# Mutating an antibody against a Clostridium CdiI immunity protein

The target is a CdiI immunity protein domain-containing protein from Clostridium, and the binder is an antibody Fv.

Target sequence: MEQNNKIVYFFDSYYLMLDYDQTLNQIVIEFIENETEETTNEIIRQMKKVLNNTESQEKALNEIITNCIEMNTTPEKMIKIIREIFNEFKSVKELS

Starting antibody: VH: EVKLVESGGGLVQPGGSLRLACATSGFDLGIETMSWVRQPPGKALEWLGFIRISYGKETTEYSASVKGRFTISRDNSQSSLYLQMNTLRAEDSATYYCARGDILLGNSFTYWGQGTLVTVSA VL: DIVMTQSPSSLAVSAGEKVTMNCKSSQSLLREKYKKNSLAWYQQKPGQSPKLLIYWASTRASGVPDRFTGSGSGTDFALTISSVQAEDLAVYYCKQSLILFTFGGGTKLEIK

The site is mostly helical and rich in charge. The target presents positive Lys48, Arg83 and Lys90, negative Glu37 and Glu94, and nonpolar Ile44, Leu51, Phe86 and Leu95. All three heavy-chain binding loops (CDR-H1 to CDR-H3) and the first light-chain loop (CDR-L1) reach this surface. Residues are numbered sequentially along each chain, not by an antibody scheme.

All structures and outcomes here are computed rather than measured, so real binding may differ.

## Light-chain p.Tyr34Ser

Light-chain Tyr34, in CDR-L1, rests against the target's Glu37. How does shrinking it to serine change affinity?

Result: It probably lowers it sharply. The variant has no reliable predicted pose, perhaps because serine is too short to replace the ring's broad contact.

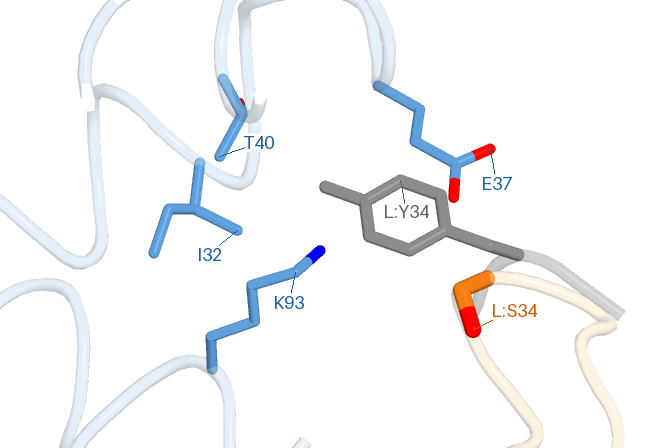
Light-chain p.Tyr34Ser is overlaid on the earlier pose near target Glu37, with the old side chain gray, the new one orange and target residues blue. Dashes in these pictures mark polar contacts in a single prediction; the discussion ignores those that don't recur across predictions.

## Heavy-chain p.Tyr55Met

Heavy-chain Tyr55, in CDR-H2, lies against target Glu88, Ser91 and Leu95, with a backbone hydrogen bond to Ser91. Imagine a version with methionine here. How would its affinity compare?

Result: Predicted affinity is much lower, and the antibody cannot be placed with confidence. Methionine is hydrophobic but flexible, so this surface may need a rigid, flat ring.

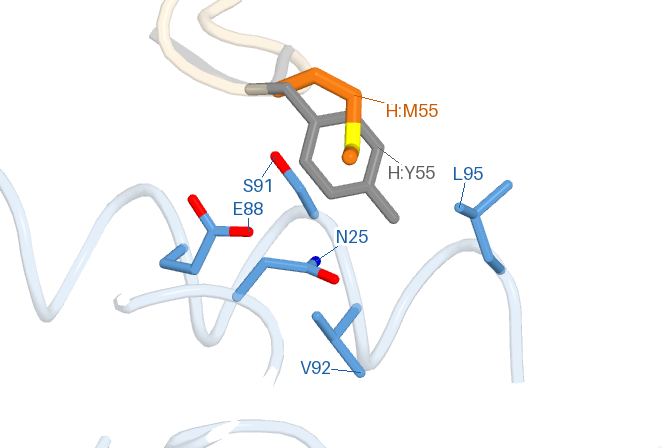
Heavy-chain p.Tyr55Met is shown with target Glu88, Ser91, Val92 and Leu95.

## Heavy-chain p.Ser54Leu

Next door, heavy-chain Ser54 only grazes target Ser91. Does a leucine leave binding unchanged?

Result: No, predicted binding goes up, and this becomes the best design so far. Leu54 settles against target Ser91 and Leu95, while heavy-chain Tyr55 gains contact with target Val92. Covering more nonpolar surface likely outweighs a lost contact between light-chain Lys33 and target Ile32.

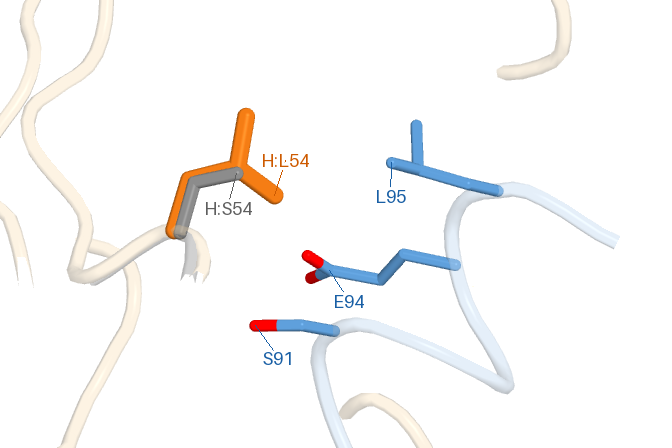
Heavy-chain p.Ser54Leu is shown with target Ser91, Glu94 and Leu95.

## Heavy-chain p.Asp102Tyr

In CDR-H3, heavy-chain Asp102 forms a salt bridge with target Lys48. Does a tyrosine here do anything to binding at all?

Result: Yes, it is expected to weaken it greatly. No dependable pose emerges. Tyrosine removes the negative charge and adds bulk, and either could be responsible.

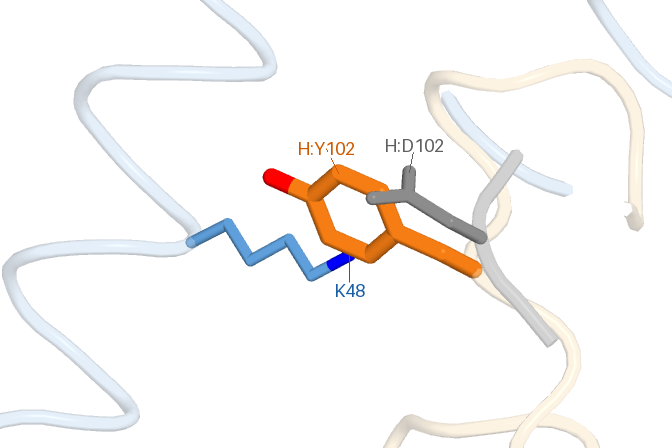
Heavy-chain p.Asp102Tyr is overlaid on the earlier pose beside target Lys48.

## Heavy-chain p.Leu54Lys

The newly installed heavy-chain Leu54 touches target Ser91 and Leu95. How does switching it to lysine change affinity?

Result: It probably lowers it a great deal, and the binding geometry becomes uncertain. A charged group is costly to pull out of water, which may be why leucine suits this spot beside target Leu95 and lysine does not.

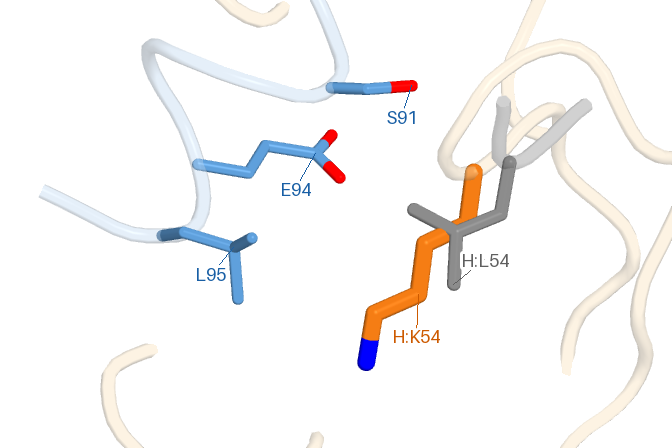
Heavy-chain p.Leu54Lys is shown with target Ser91, Glu94 and Leu95.

## Heavy-chain p.Leu104Trp + light-chain p.Lys36Arg

Heavy-chain Leu104, in CDR-H3, nestles among target Asn41, Ile44 and Arg45. Light-chain Lys36, in CDR-L1, only brushes target Glu37 in this design. With tryptophan and arginine in their places, how would affinity compare?

Result: Modelled affinity is far lower, with no convincing pose. Arginine keeps the charge, so crowding by tryptophan is a plausible cause, but this variant cannot separate the two.

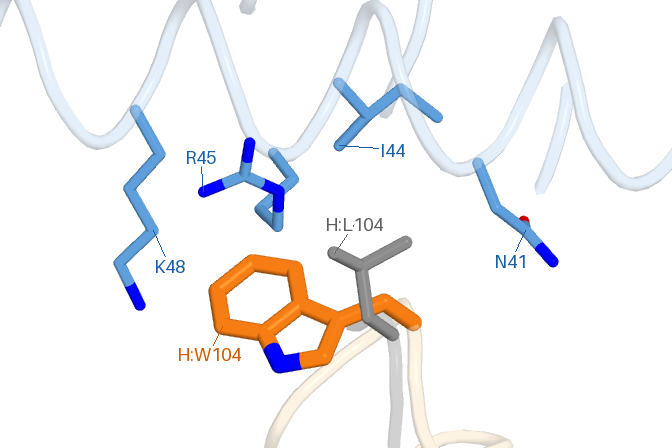
Heavy-chain p.Leu104Trp is shown with target Asn41, Ile44, Arg45 and Lys48.

## Heavy-chain p.Ile31Val + p.Thr33Glu

In CDR-H1, heavy-chain Ile31 contacts target Leu51, Arg83 and Phe86 and makes a backbone hydrogen bond to Lys90. Heavy-chain Thr33 also hydrogen-bonds to that lysine. Do valine and glutamate leave binding unchanged?

Result: No, predicted binding falls steeply. Val31 loses target Leu51, and Glu33 sits close to the similarly negative target Glu94, although heavy-chain Ile103 gains contact with target Lys93. Looser packing and charge repulsion could both contribute.

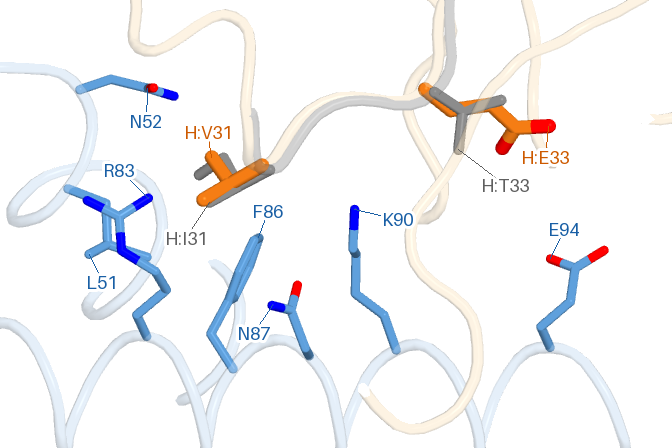
Heavy-chain p.Ile31Val + p.Thr33Glu is shown with target Leu51, Arg83, Phe86, Lys90 and Glu94.

## Heavy-chain p.Ile103Val + p.Leu104Arg

Heavy-chain Ile103, in CDR-H3, leans on target Lys90 and Glu94, while its neighbor Leu104 meets target Asn41, Ile44 and Arg45. Does changing them to valine and arginine do anything to binding?

Result: Yes, it weakens predicted binding severely, leaving no trustworthy pose. The new arginine may be repelled by target Arg45, though this pair alone cannot show which mutation matters.

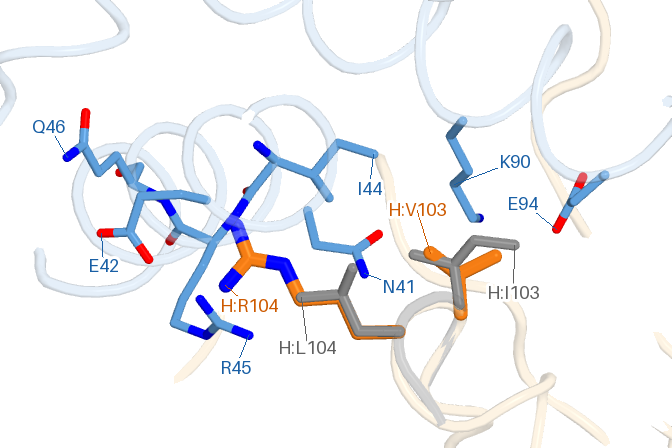
Heavy-chain p.Ile103Val + p.Leu104Arg is overlaid on the earlier pose near target Asn41, Ile44, Arg45, Lys90 and Glu94.

## Heavy-chain p.Asp28Gln

Heavy-chain Asp28, in CDR-H1, has a salt bridge with target Arg83 and a backbone hydrogen bond to target Asn52. How does glutamine change affinity?

Result: It probably leaves it about the same, and the mutation is not kept. The backbone bond survives while the salt bridge disappears, suggesting that this charge pair is dispensable with glutamine in place.

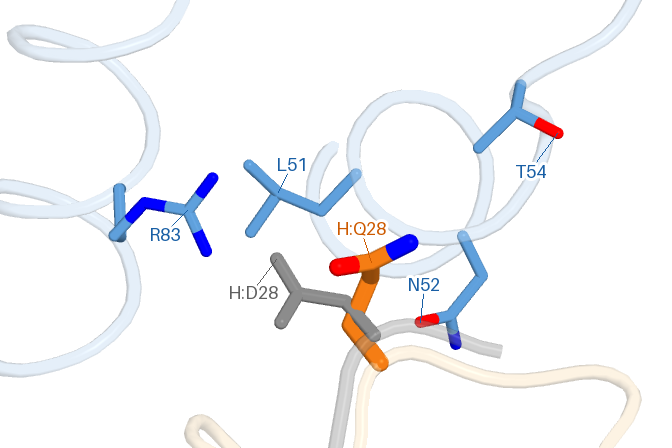
Heavy-chain p.Asp28Gln is shown with target Leu51, Asn52 and Arg83.

## Heavy-chain p.Asp102Gln

Imagine the best design so far with glutamine replacing heavy-chain Asp102, the salt-bridge partner of target Lys48. How would its affinity compare?

Result: Expected affinity is much lower, and no clear pose is found. Glutamine and tyrosine differ in shape but are both uncharged, which points to the lost charge. Aspartate may also offset repulsion between heavy-chain Arg100 and the nearby target Lys48.

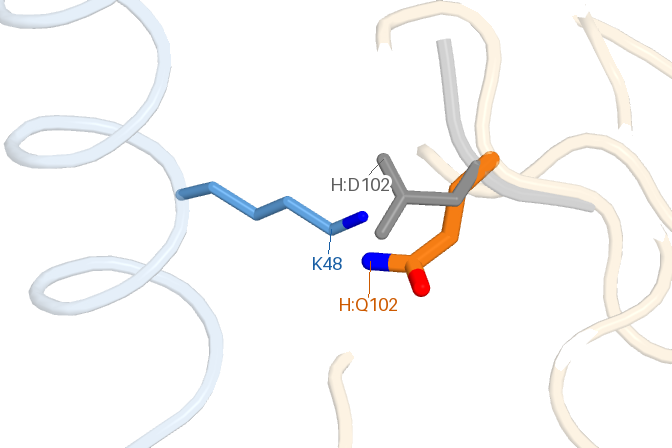
Heavy-chain p.Asp102Gln is overlaid on the earlier pose beside target Lys48.

## Heavy-chain p.Ile103Val

Heavy-chain Ile103 sits against target Lys90 and Glu94. Does trimming it to valine, with no other mutation, leave binding unchanged?

Result: No, computed binding goes up, and the mutation is carried forward. Val103 keeps both contacts and adds target Lys93. Heavy-chain Thr33 gains a hydrogen bond to target Glu94, while heavy-chain Ile31 loses its backbone bond to target Lys90. The smaller side chain may let the loops seat better. This also implicates p.Leu104Arg in the earlier pair's decline.

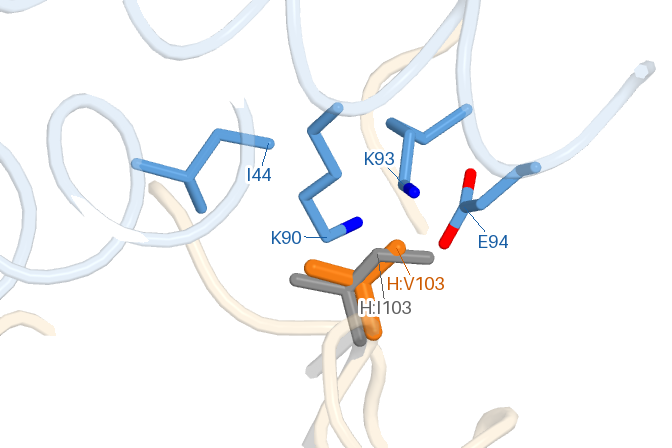
Heavy-chain p.Ile103Val is shown with target Lys90, Lys93 and Glu94.

## Heavy-chain p.Tyr55Phe + p.Thr110Asp

Heavy-chain Tyr55 now covers target Glu88, Ser91, Val92 and Leu95, whereas heavy-chain Thr110, in CDR-H3, has no consistent target contact. Do phenylalanine and aspartate do anything to binding?

Result: Yes, they are predicted to strengthen it, and both join the best design so far. Phe55 retains the ring's contacts and the backbone bond to target Ser91, so the hydroxyl appears unnecessary. Asp110 finds no lasting partner on the target, and heavy-chain Glu32 loses a hydrogen bond to target Asn52. These contacts do not explain the gain, and neither mutation can be credited alone.

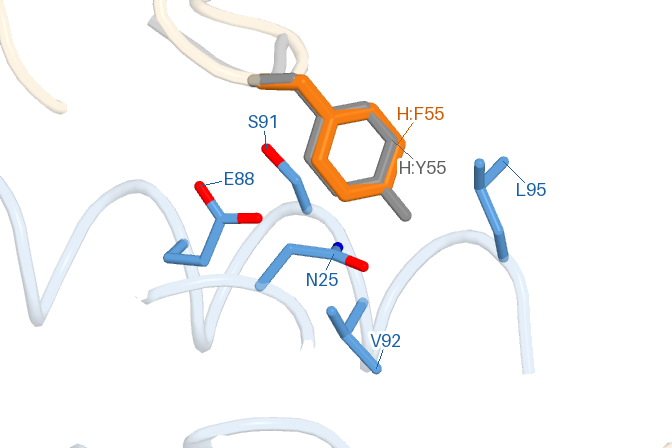
Heavy-chain p.Tyr55Phe is shown with target Glu88, Ser91, Val92 and Leu95.

## Heavy-chain p.Asp28Ser

Heavy-chain Asp28 still pairs with target Arg83 and has its backbone bond to target Asn52. How does serine change affinity?

Result: It probably lowers it substantially. Serine keeps the backbone bond and loses the salt bridge, just as the tolerated glutamine does, so the contacts leave the difference unexplained. Side-chain length or the mutations adopted in between may matter.

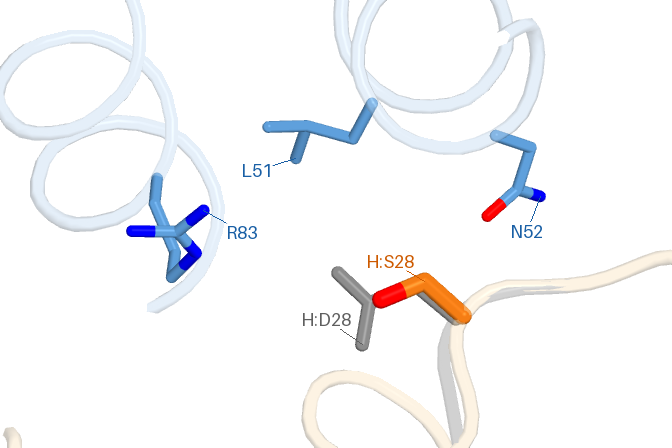
Heavy-chain p.Asp28Ser is shown with target Leu51, Asn52 and Arg83.

## Light-chain p.Lys36Tyr

In the best design so far, light-chain Lys36 makes a salt bridge with target Glu37. How would a version with tyrosine compare?

Result: Its predicted affinity is lower. Tyr36 touches Glu37 and hydrogen-bonds to it, but these neutral contacts seem to be worth less than the charge pair.

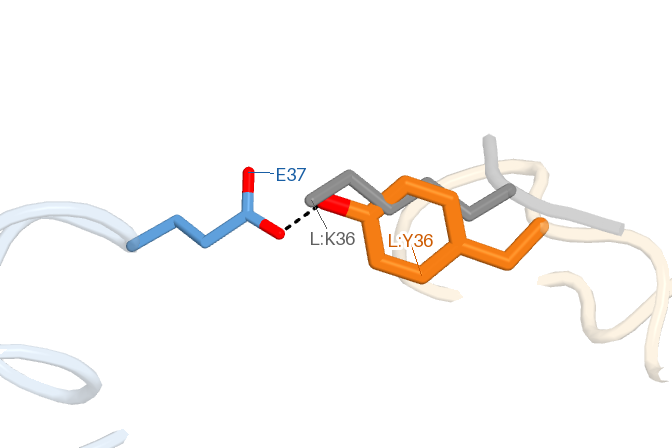
Light-chain p.Lys36Tyr is shown with target Glu37.

## Light-chain p.Lys33Val

Light-chain Lys33, in CDR-L1, now rests on target Ser96. Does valine leave binding unchanged?

Result: No, modelled binding goes down. Val33 still meets Ser96, and light-chain Tyr34 now reaches it too, so direct contacts offer no explanation. Lysine's charge may help near the target's acidic residues, including Glu33, its partner in the starting design.

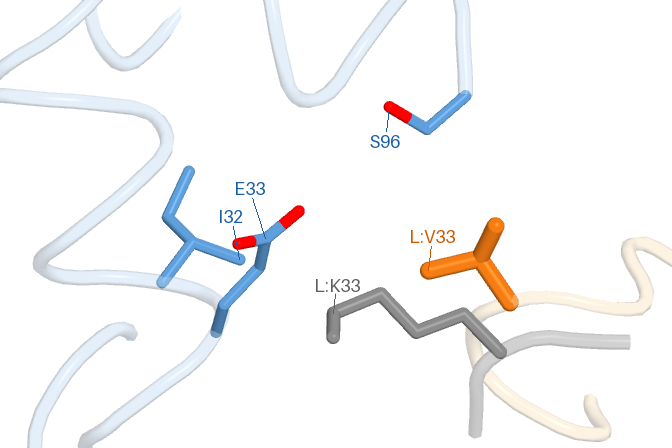
Light-chain p.Lys33Val is shown with target Ile32, Glu33 and Ser96.

## Heavy-chain p.Arg52Gln + light-chain p.Arg31Ile

Both arginines hold target Glu94: heavy-chain Arg52 (CDR-H2) through a salt bridge, and light-chain Arg31 (CDR-L1) through a hydrogen bond to its backbone. Does replacing them with glutamine and isoleucine affect binding at all?

Result: Yes, predicted binding is far weaker. Gln52 only skims target Lys90 and Glu94, and light-chain Ile31 hardly reaches target Ser96. Heavy-chain Thr33 also loses its bond to Glu94. New backbone bonds from heavy-chain Ile53 and Gly56 to target Asn87 apparently cannot replace this network, though each mutation's share is unknown.

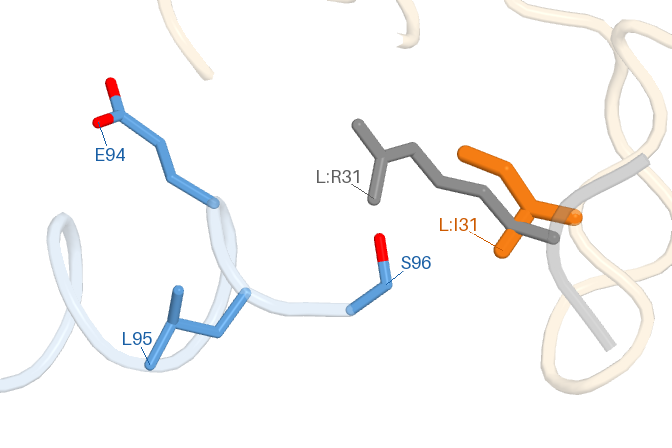
Light-chain p.Arg31Ile is shown with target Glu94, Leu95 and Ser96.

## Heavy-chain p.Glu32Trp

Heavy-chain Glu32, in CDR-H1, forms a salt bridge with target Lys48. How does tryptophan change affinity?

Result: It probably lowers it drastically, and the complex is no longer reliably modelled. Losing an acid beside Lys48 is a likely cause, although tryptophan's bulk may also interfere.

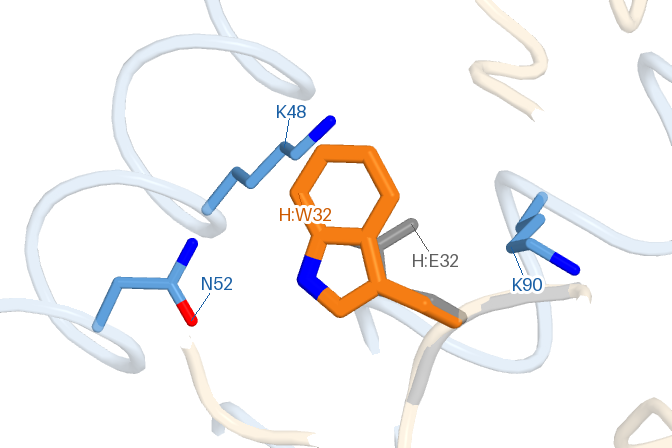
Heavy-chain p.Glu32Trp is overlaid on the earlier pose near target Lys48, Asn52 and Lys90.

## The final design

The best design overall carries heavy-chain p.Ser54Leu + p.Tyr55Phe + p.Ile103Val + p.Thr110Asp, with the light chain unchanged. Its interface is confidently modelled, and it is predicted to bind far better than the starting antibody.

Final sequence: VH: EVKLVESGGGLVQPGGSLRLACATSGFDLGIETMSWVRQPPGKALEWLGFIRILFGKETTEYSASVKGRFTISRDNSQSSLYLQMNTLRAEDSATYYCARGDVLLGNSFDYWGQGTLVTVSA VL: DIVMTQSPSSLAVSAGEKVTMNCKSSQSLLREKYKKNSLAWYQQKPGQSPKLLIYWASTRASGVPDRFTGSGSGTDFALTISSVQAEDLAVYYCKQSLILFTFGGGTKLEIK

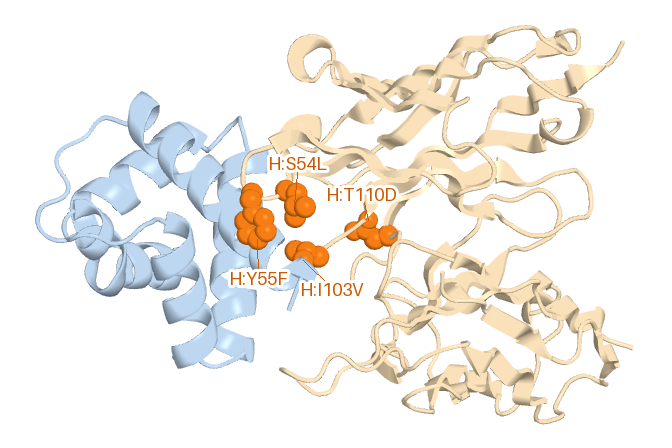
The final complex has the target in pale blue, the antibody in pale orange and the mutated side chains as orange spheres.

## What this target wants from a binder

Around target Ser91, Val92 and Leu95, the predictions favor nonpolar cover, with leucine at heavy-chain 54 and an aromatic ring at 55. They also favor moderately sized aliphatic residues in CDR-H3: valine at heavy-chain 103 against target Lys90, Lys93 and Glu94, and leucine at 104 against target Ile44. Heavy-chain Ile31 supplies further packing at target Leu51 and Phe86.

Elsewhere they favor complementary charge. Target Lys48 takes the acids at heavy-chain 32 and 102. Target Glu94 takes heavy-chain Arg52 and light-chain Arg31, tested only together, along with neutral heavy-chain Thr33. Target Glu37 suits light-chain Lys36 and the ring of Tyr34, and light-chain Lys33 is preferred over valine.

The predictions argue against neutralizing the partners of target Lys48, putting lysine at heavy-chain 54, or removing either aromatic ring. Paired mutations suggest, less firmly, avoiding an acid at heavy-chain 33 and tryptophan or arginine at 104. Heavy-chain 28 is safest as aspartate, since glutamine brings no predicted gain and serine a large predicted loss.